The target was ferrous iron transporter B from Roseateles, possibly a single domain of it: MFKKISALAVLAISASGAYAVDGTVTVSGNVSSATCTVTASATTVTLPTVSKTSLATAGSTAGTTPWSVSVSSCSAATMNTFFEAGTTVNSNGRLINSGTAGNVDGQIVTSTFGVVNIGAANGSQGTTAVSVSSNAATQQFYVRYYATGAATAGTFTSSFTYTLVYS

The starting design was an 83-residue minibinder: DIEDYMEKFKKAKSIVELATAFLNVLESAQPLQKDPEKYKKLLKRFKKLVKEVAKKKGLEKVENMKKMLKILEEMIKEVEEQQ

Modelled complex:
């Protein structure tokens, strides 16, 4: 029986997982070959604490928090944020919670309140490119909780990566 | 909750703050769908607030504000059709 080894391994894993008590999403970006400078509004999106009663039914959402990507010194005509597939993205195009709250995903929505299909093919994510004017542009999104069933109390932690697509 | 987000909508200083508060009001109101009369009353009250803020701040032609009103109008229609 590996009780002693398991206790040490669990303690080490627990130390690395000591993240926020509310909801957070770690944002990671990629550098593209375009001649634009990219800035996200935050590298960590802190979602507010919400009552599980706001997430009691599948399809309910809560805790909508803004997040945006800006370009400057940008010679492109348009820019669009491409949200990458990865181990933190599920088959429903939402963010997987690695925290302790149950029946809750993360979701990204556009500035016109459409749902982003994270990890879908470029052009199929539900985003709309924005025009670059005076070498600058900002594309506005929101991050929120999404209930996959009656949510249970706990922490929310996830992440996404993105790449800008230029024309 | 709902009243707090409506107050944030009234006090918002940017389109981003308006949109954030707008979405949070709608999200906080989701449990009221079980009571269609109460839900409809809330949606109509919020639509009136959105119109008042748009007029006061000179934002009536801003696409986000138009979209907010269109969303509320569609939601109110949906509730009325279920009654």
């Amino acid at each position: 029986m590996f009780k002693k080894i398991s206790a040490l391994a669990v303690l080490a894993i627990s130390a690395s997982g000591a993240y926020a008590v509310d909801g957070t999403v770690t944002v990671s970006g990629n550098v593209s070959s375009a001649t634009c400078t990219v800035t996200a509004s935050a590298t960590t999106v802190t979602l507010p604490t919400v009552s599980k009663t706001s997430l009691a039914t599948a399809g309910s959402t809560a805790g909508t928090t803004p997040w945006s990507v800006s370009v400057s010194s940008c010679s492109a005509a348009t820019m669009n944020t491409f949200f990458e597939a990865g181990t933190t993205v599920n088959s429903n195009g939402r963010l997987i919670n690695s925290g302790t709250a149950g029946n809750v995903d993360g979701q990204i929505v556009t500035s016109t309140f459409g749902v982003v299909n994270i990890g879908a093919a470029n052009g199929s994510q539900g985003t709309t490119a924005v025009s670059v004017s005076s070498n600058a542009a900002t594309q506005q999104f929101y991050v929120r909780y999404y209930a996959t069933g009656a949510a249970t109390a706990g922490t929310f932690t996830s992440s996404f990566t993105y790449t800008l697509v230029y024309s | 909750d709902i009243e707090d987000y409506m107050e944030k909508f009234k006090k918002a200083k940017s389109i981003v703050e308006l949109a954030t508060a707008f979405l949070n009001v709608l999200e906080s109101a989701q449990p009221l769908q079980k009571d269609p009369e109460k839900y409809k009353k809330l949606l109509k009250r919020f639509k009136k607030l959105v119109k008042e803020v748009a007029k006061k701040k000179g934002l009536e032609k801003v696409e986000n504000m138009k979209k907010m009103l269109k969303i509320l109008e569609e939601m109110i229609k949906e509730v009325e059709e279920q009654q």

Nothing here was measured, and every structure and outcome is a prediction.

The first trial made the swap Q30Y in the binder's second helix. The starting design, which served as the reference, could not be placed reliably on the target, so Q30 had no known partners. Computed binding stayed about the same, and the swap was dropped. The tyrosine did rest against target S60, but that contact apparently added little.

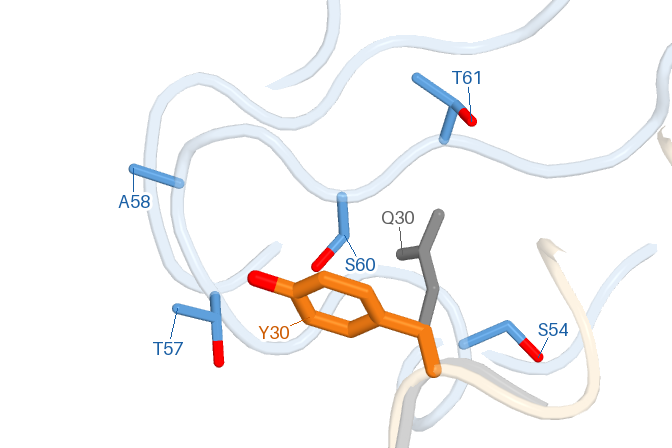
Q30Y near target S60 and T61, with the old side chain in gray, the new one in orange and target residues in blue. The close-ups each come from a single predicted structure, whose polar contacts are dashed; a bond that most other predictions lack is treated as absent in the text.

The next trial combined T20V and E27V in helix 2 with M68F in helix 4, again with no established contacts to start from. The predicted effect was negative. All three swaps added hydrophobic character, yet the binder still found no definite position on the target.

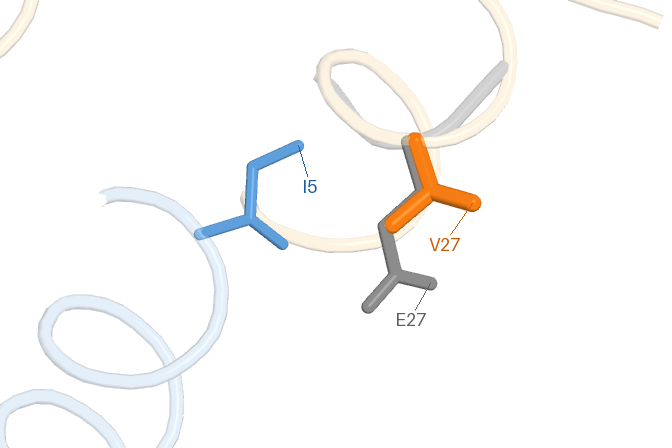
E27V near target I5, with the old binder laid onto the new pose.

T20I and P31K followed, replacing two helix 2 residues whose partners were likewise unknown. Computed binding went down. Removing a proline can make a helix more regular, but no dependable interface emerged, and there were no contacts to explain the decline.

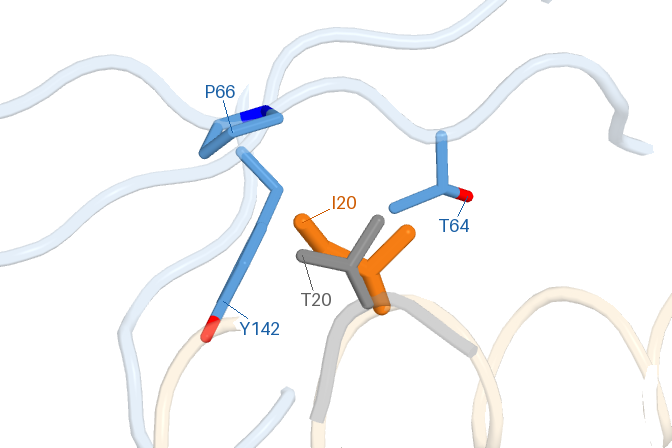
T20I beside target T64, P66 and Y142.

V16Q and Q30S changed two more helix 2 positions in the unplaced starting design, making one polar and the other shorter. The pair was predicted to impair binding. The pose remained uncertain, and neither swap could be blamed individually.

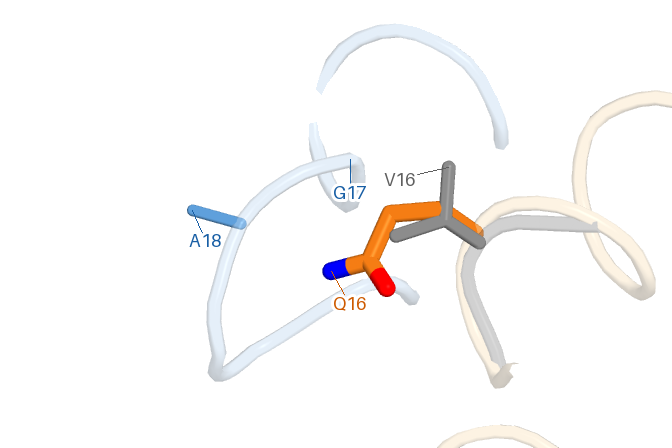
V16Q near target G17 and A18, with the old binder laid onto the new pose.

In helix 4, N64I and I71M replaced an asparagine and an isoleucine that had no assignable contacts. Computed binding went up sharply, and this design became the reference. The binder now had a well-defined pose, with I64 against target T112 and F113, and M71 also against F113. Nonpolar side chains suit an aromatic ring, so covering F113 probably helped anchor the binder, although the credit could not be divided between the swaps.

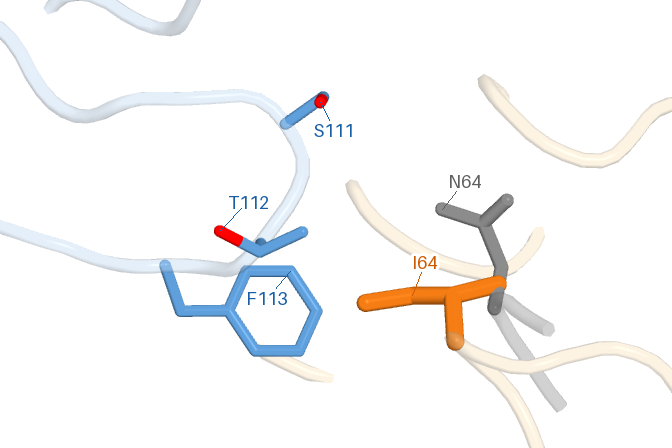
N64I beside target S111, T112 and F113.

N24E, E27F and P31N were tried on this new reference. Binder N24 had hydrogen-bonded to the backbone of target T64, while P31 only grazed target T53. E27 had hydrogen-bonded to target T61, T64 and the G63 backbone, lain against T61 and A62, and formed a salt bridge with R144. The predicted effect was strongly negative. The binder lost its defined pose, perhaps because a new charge and a bulky ring together fitted this polar patch poorly.

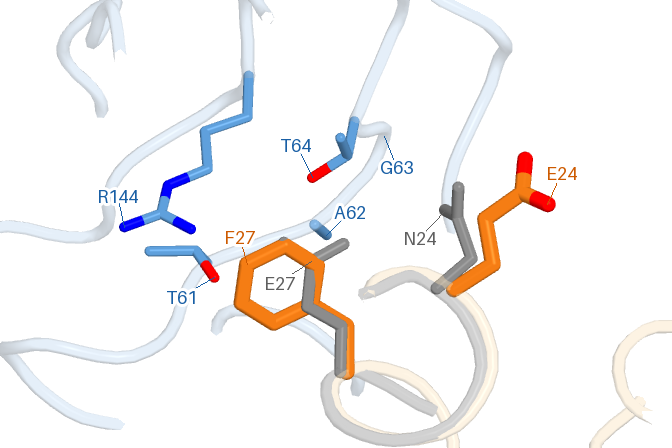
E27F and N24E near target T61, T64 and R144, with the variant laid onto the earlier pose.

Another trial brought together V16M, I64V and K67R. Binder V16 had touched target P66 and Q140, I64 had covered target T112 and F113, and K67 had hydrogen-bonded to the T112 backbone. This variant was expected to be a much weaker binder, and it had no reliable placement. Trimming I64 may have uncovered part of F113, though either of the larger side chains could also have interfered.

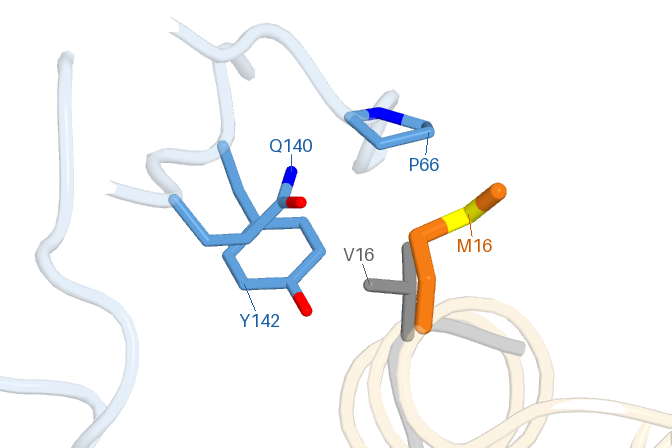
V16M beside target P66, Q140 and Y142.

V16Y and T20F put two aromatic rings on helix 2, where V16 had met target P66 and Q140 and T20 had lightly brushed target T64, P66 and Y142. Computed binding fell steeply. No convincing pose remained, suggesting that the helix lay too close to the target to accommodate both rings.

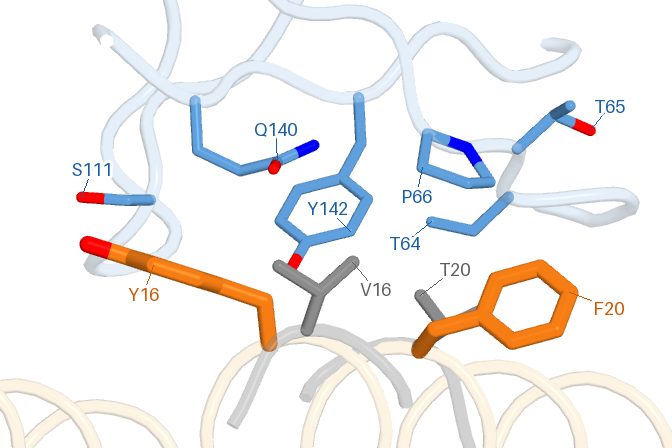
V16Y and T20F near target T64, P66, Q140 and Y142.

A19K was tested alone, replacing a small binder residue tucked against target F113 and Y142. The swap was computed to be highly unfavorable. The pose became uncertain, so this particular reference seemed unable to accommodate a long, charged side chain there.

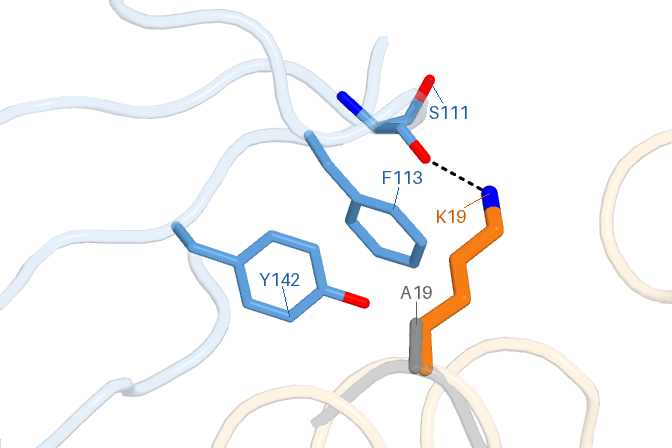
A19K beside target S111, F113 and Y142.

Next came V16E, at the binder's contact with target P66 and Q140, and Q82N, at a helix 4 position with no lasting target contact. The pair was predicted to impair binding. E16 kept the valine's partners, and N82 remained unengaged. A plausible cost was holding a charged group against the nonpolar proline ring, though V16E was not tested alone.

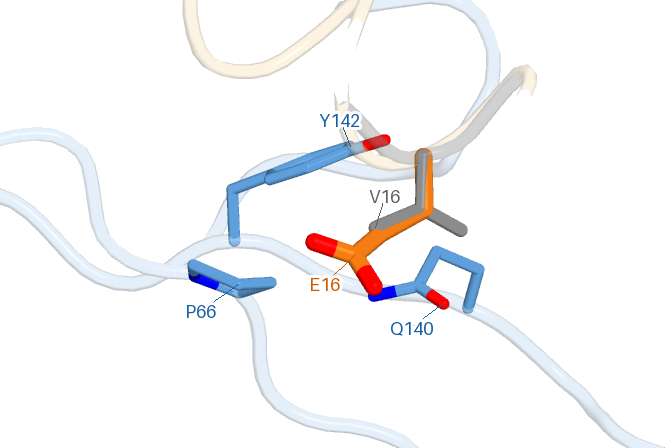
V16E beside target P66, Q140 and Y142.

E27S shortened the binder glutamate that had reached target T61, A62, G63 and T64 and paired with R144. Computed binding went up, and the swap joined the reference. The serine hydrogen-bonded to both the side chain and the backbone of target T61, while binder N24 gained packing and a hydrogen bond with target T64. The smaller residue may have let the helix settle more comfortably. Giving up a salt bridge can pay off, because charged groups are costly to pull away from water.

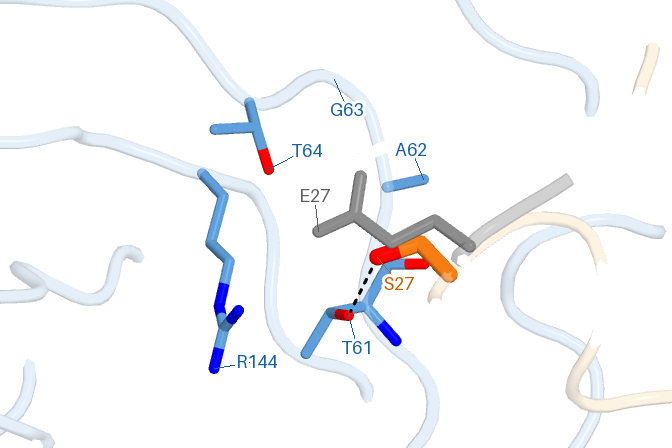
E27S among target T61, A62, G63, T64 and R144.

With S27 in place, A19K was tried again on the alanine facing target F113 and Y142. Computed binding was essentially unchanged, so the reference kept its alanine. The lysine lay along both rings and hydrogen-bonded to the backbone of target S111, and binder I64 regained contact with target T112. Only position 27 distinguished this from the earlier A19K trial, suggesting that serine there let the helix sit in a way that tolerated lysine.

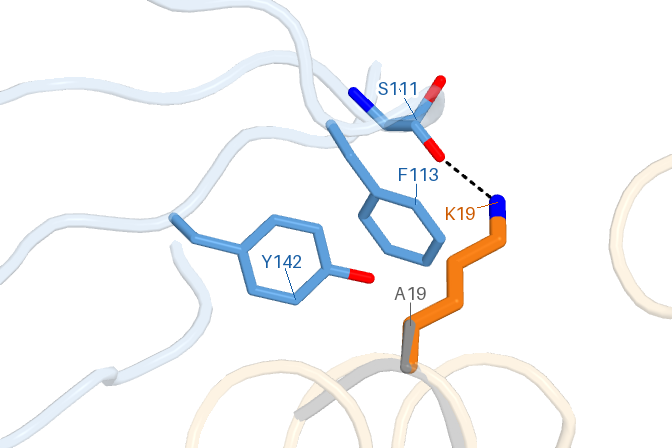
A19K in the S27 design, beside target S111, F113 and Y142.

A19K was then combined with D4E in helix 1 and M75K in helix 4. Binder A19 had touched target F113 and Y142, whereas D4 and M75 had no steady partners on the target. The predicted effect was positive, and all three swaps were carried forward. K19 again met both rings and the target S111 backbone, while E4 and K75 made no lasting contacts. Since A19K alone had been neutral, at least one of the other swaps seemed to matter, but the contacts did not explain how.

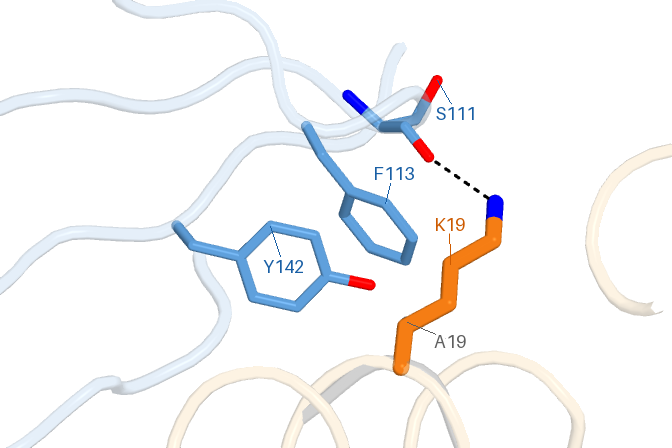
A19K in the triple variant, beside target S111, F113 and Y142.

T20S and F22L made two helix 2 side chains smaller. T20 had only skimmed target T64, P66 and Y142, and F22 had leaned on target F113. Computed binding dropped a long way. L22 still reached F113, S20 and V16 engaged target Y142, and binder K67 traded its hydrogen bond to target T112 for simple packing. Binder S27 also stopped packing against target T61. Losing the ring-to-ring contact or shifting the helix may have outweighed the new contacts.

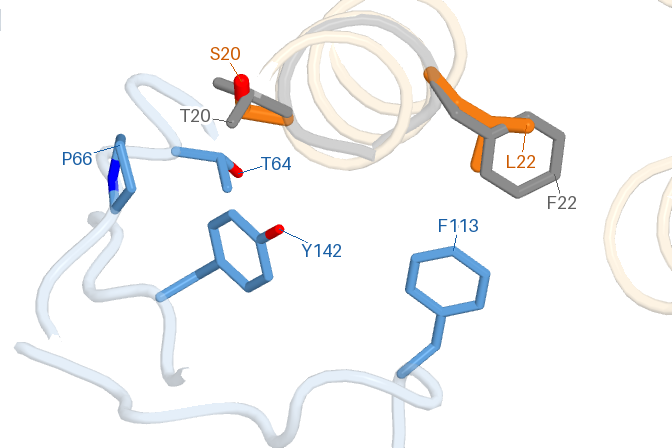
T20S and F22L near target T64, P66, F113 and Y142.

The following trial made V16M, K19M and M68H. Binder V16 had sat against target P66 and Q140, K19 had engaged target S111, F113 and Y142, and M68 had helped cover F113. The set was predicted to impair binding severely, and it left no trustworthy pose. Methionine could not donate the lysine's hydrogen bond, and histidine brought polarity to the cluster around F113. Either could have contributed, as could the longer residue at 16.

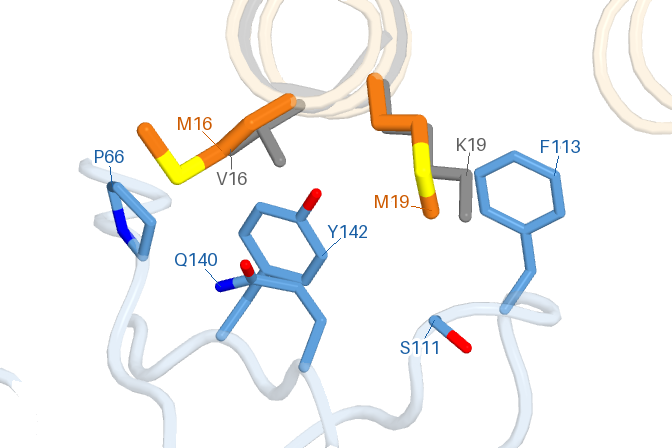
V16M and K19M near target P66, S111, F113, Q140 and Y142.

T20A and L23Q altered the binder's lightly engaged T20 and a leucine nestled among target T64, F113 and Y142. The result was computed to be unfavorable. A20 touched target P66 and Y142, and Q23 kept T64 and F113 but lost Y142. Binder V16 and N24 gained contacts, but K19 left target Y142, F22 left F113, and S27 lost a hydrogen bond to T61. A polar amide was probably a poor substitute for leucine between two aromatic rings, though T20A may have shared the blame.

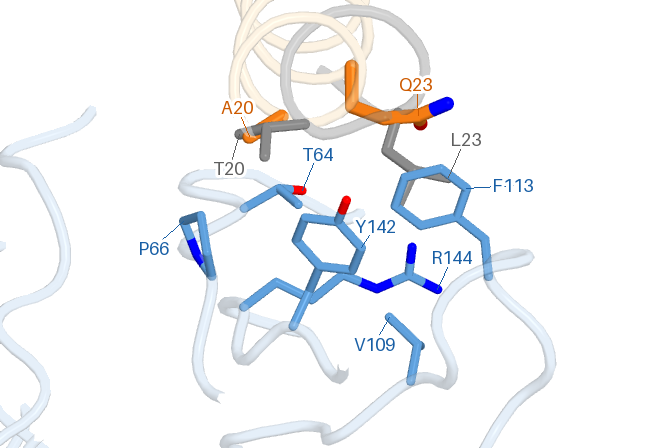
L23Q and T20A near target T64, P66, F113 and Y142.

F22L, L23V and N24D changed three consecutive binder residues. F22 had contacted target F113, L23 had bridged target T64, F113 and Y142, and N24 had hydrogen-bonded to the T64 backbone. A far weaker binder was predicted, with no settled pose. The smaller hydrophobic residues may have left gaps, and aspartate lacked the side-chain NH with which asparagine can bond to a backbone carbonyl.

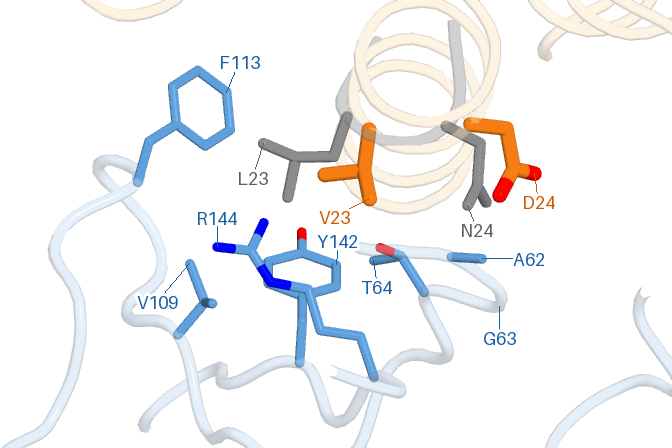
L23V and N24D near target T64, F113 and Y142, with the variant laid onto the earlier pose.

L23W enlarged the binder residue among target T64, F113 and Y142, while M71L put a branched side chain where methionine had touched F113. Computed binding went down sharply, and the binder could no longer be placed with confidence. Tryptophan may have been too large for the space, or leucine less able to mold around F113.

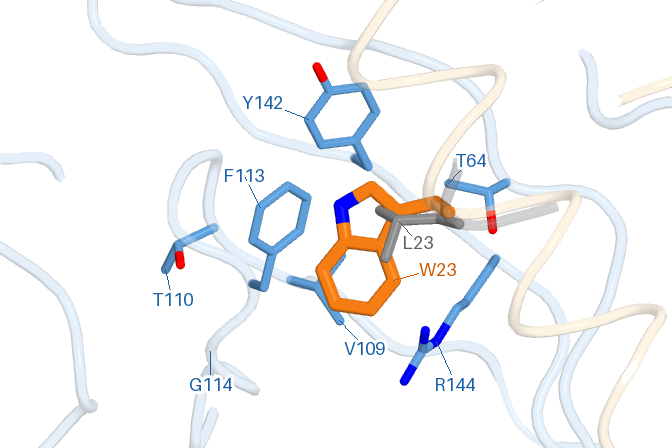
L23W near target T64, V109, F113 and Y142.

The best design overall carried D4E, A19K, E27S, N64I, I71M and M75K. It had a confidently modelled interface and was expected to bind far more strongly than the starting design.

Its sequence was: DIEEYMEKFKKAKSIVELKTAFLNVLSSAQPLQKDPEKYKKLLKRFKKLVKEVAKKKGLEKVEIMKKMLKMLEEKIKEVEEQQ

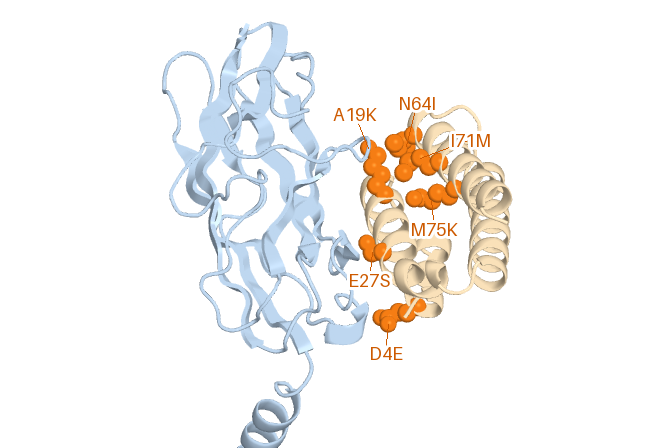
The final complex, with the target in pale blue, the binder in pale orange and the side chains that differ from the start as orange spheres.

Taken together, the predictions favored a binder that surrounded target F113 with nonpolar side chains: F22 and L23 from helix 2, and I64, M68 and M71 from helix 4. The one large gain came when I64 and M71 arrived together. Nearby, they favored a compact valine at binder position 16 against target P66 and Q140. Binder K19 and K67 supplied hydrogen bonds to the backbone of target S111 and T112, although K19 was tolerated only once S27 was present.

Along target S60 to T64, the preferred design used neutral polar residues: N24, Q30 and a small S27, which outperformed a glutamate with more partners. The changes to avoid, mostly judged from combined swaps, were larger or charged residues at binder position 16, an aromatic ring at 20 or 27, a smaller residue at 22, an acid at 24, and changes to the size or polarity of L23. Extra contacts alone were no guarantee of stronger predicted binding.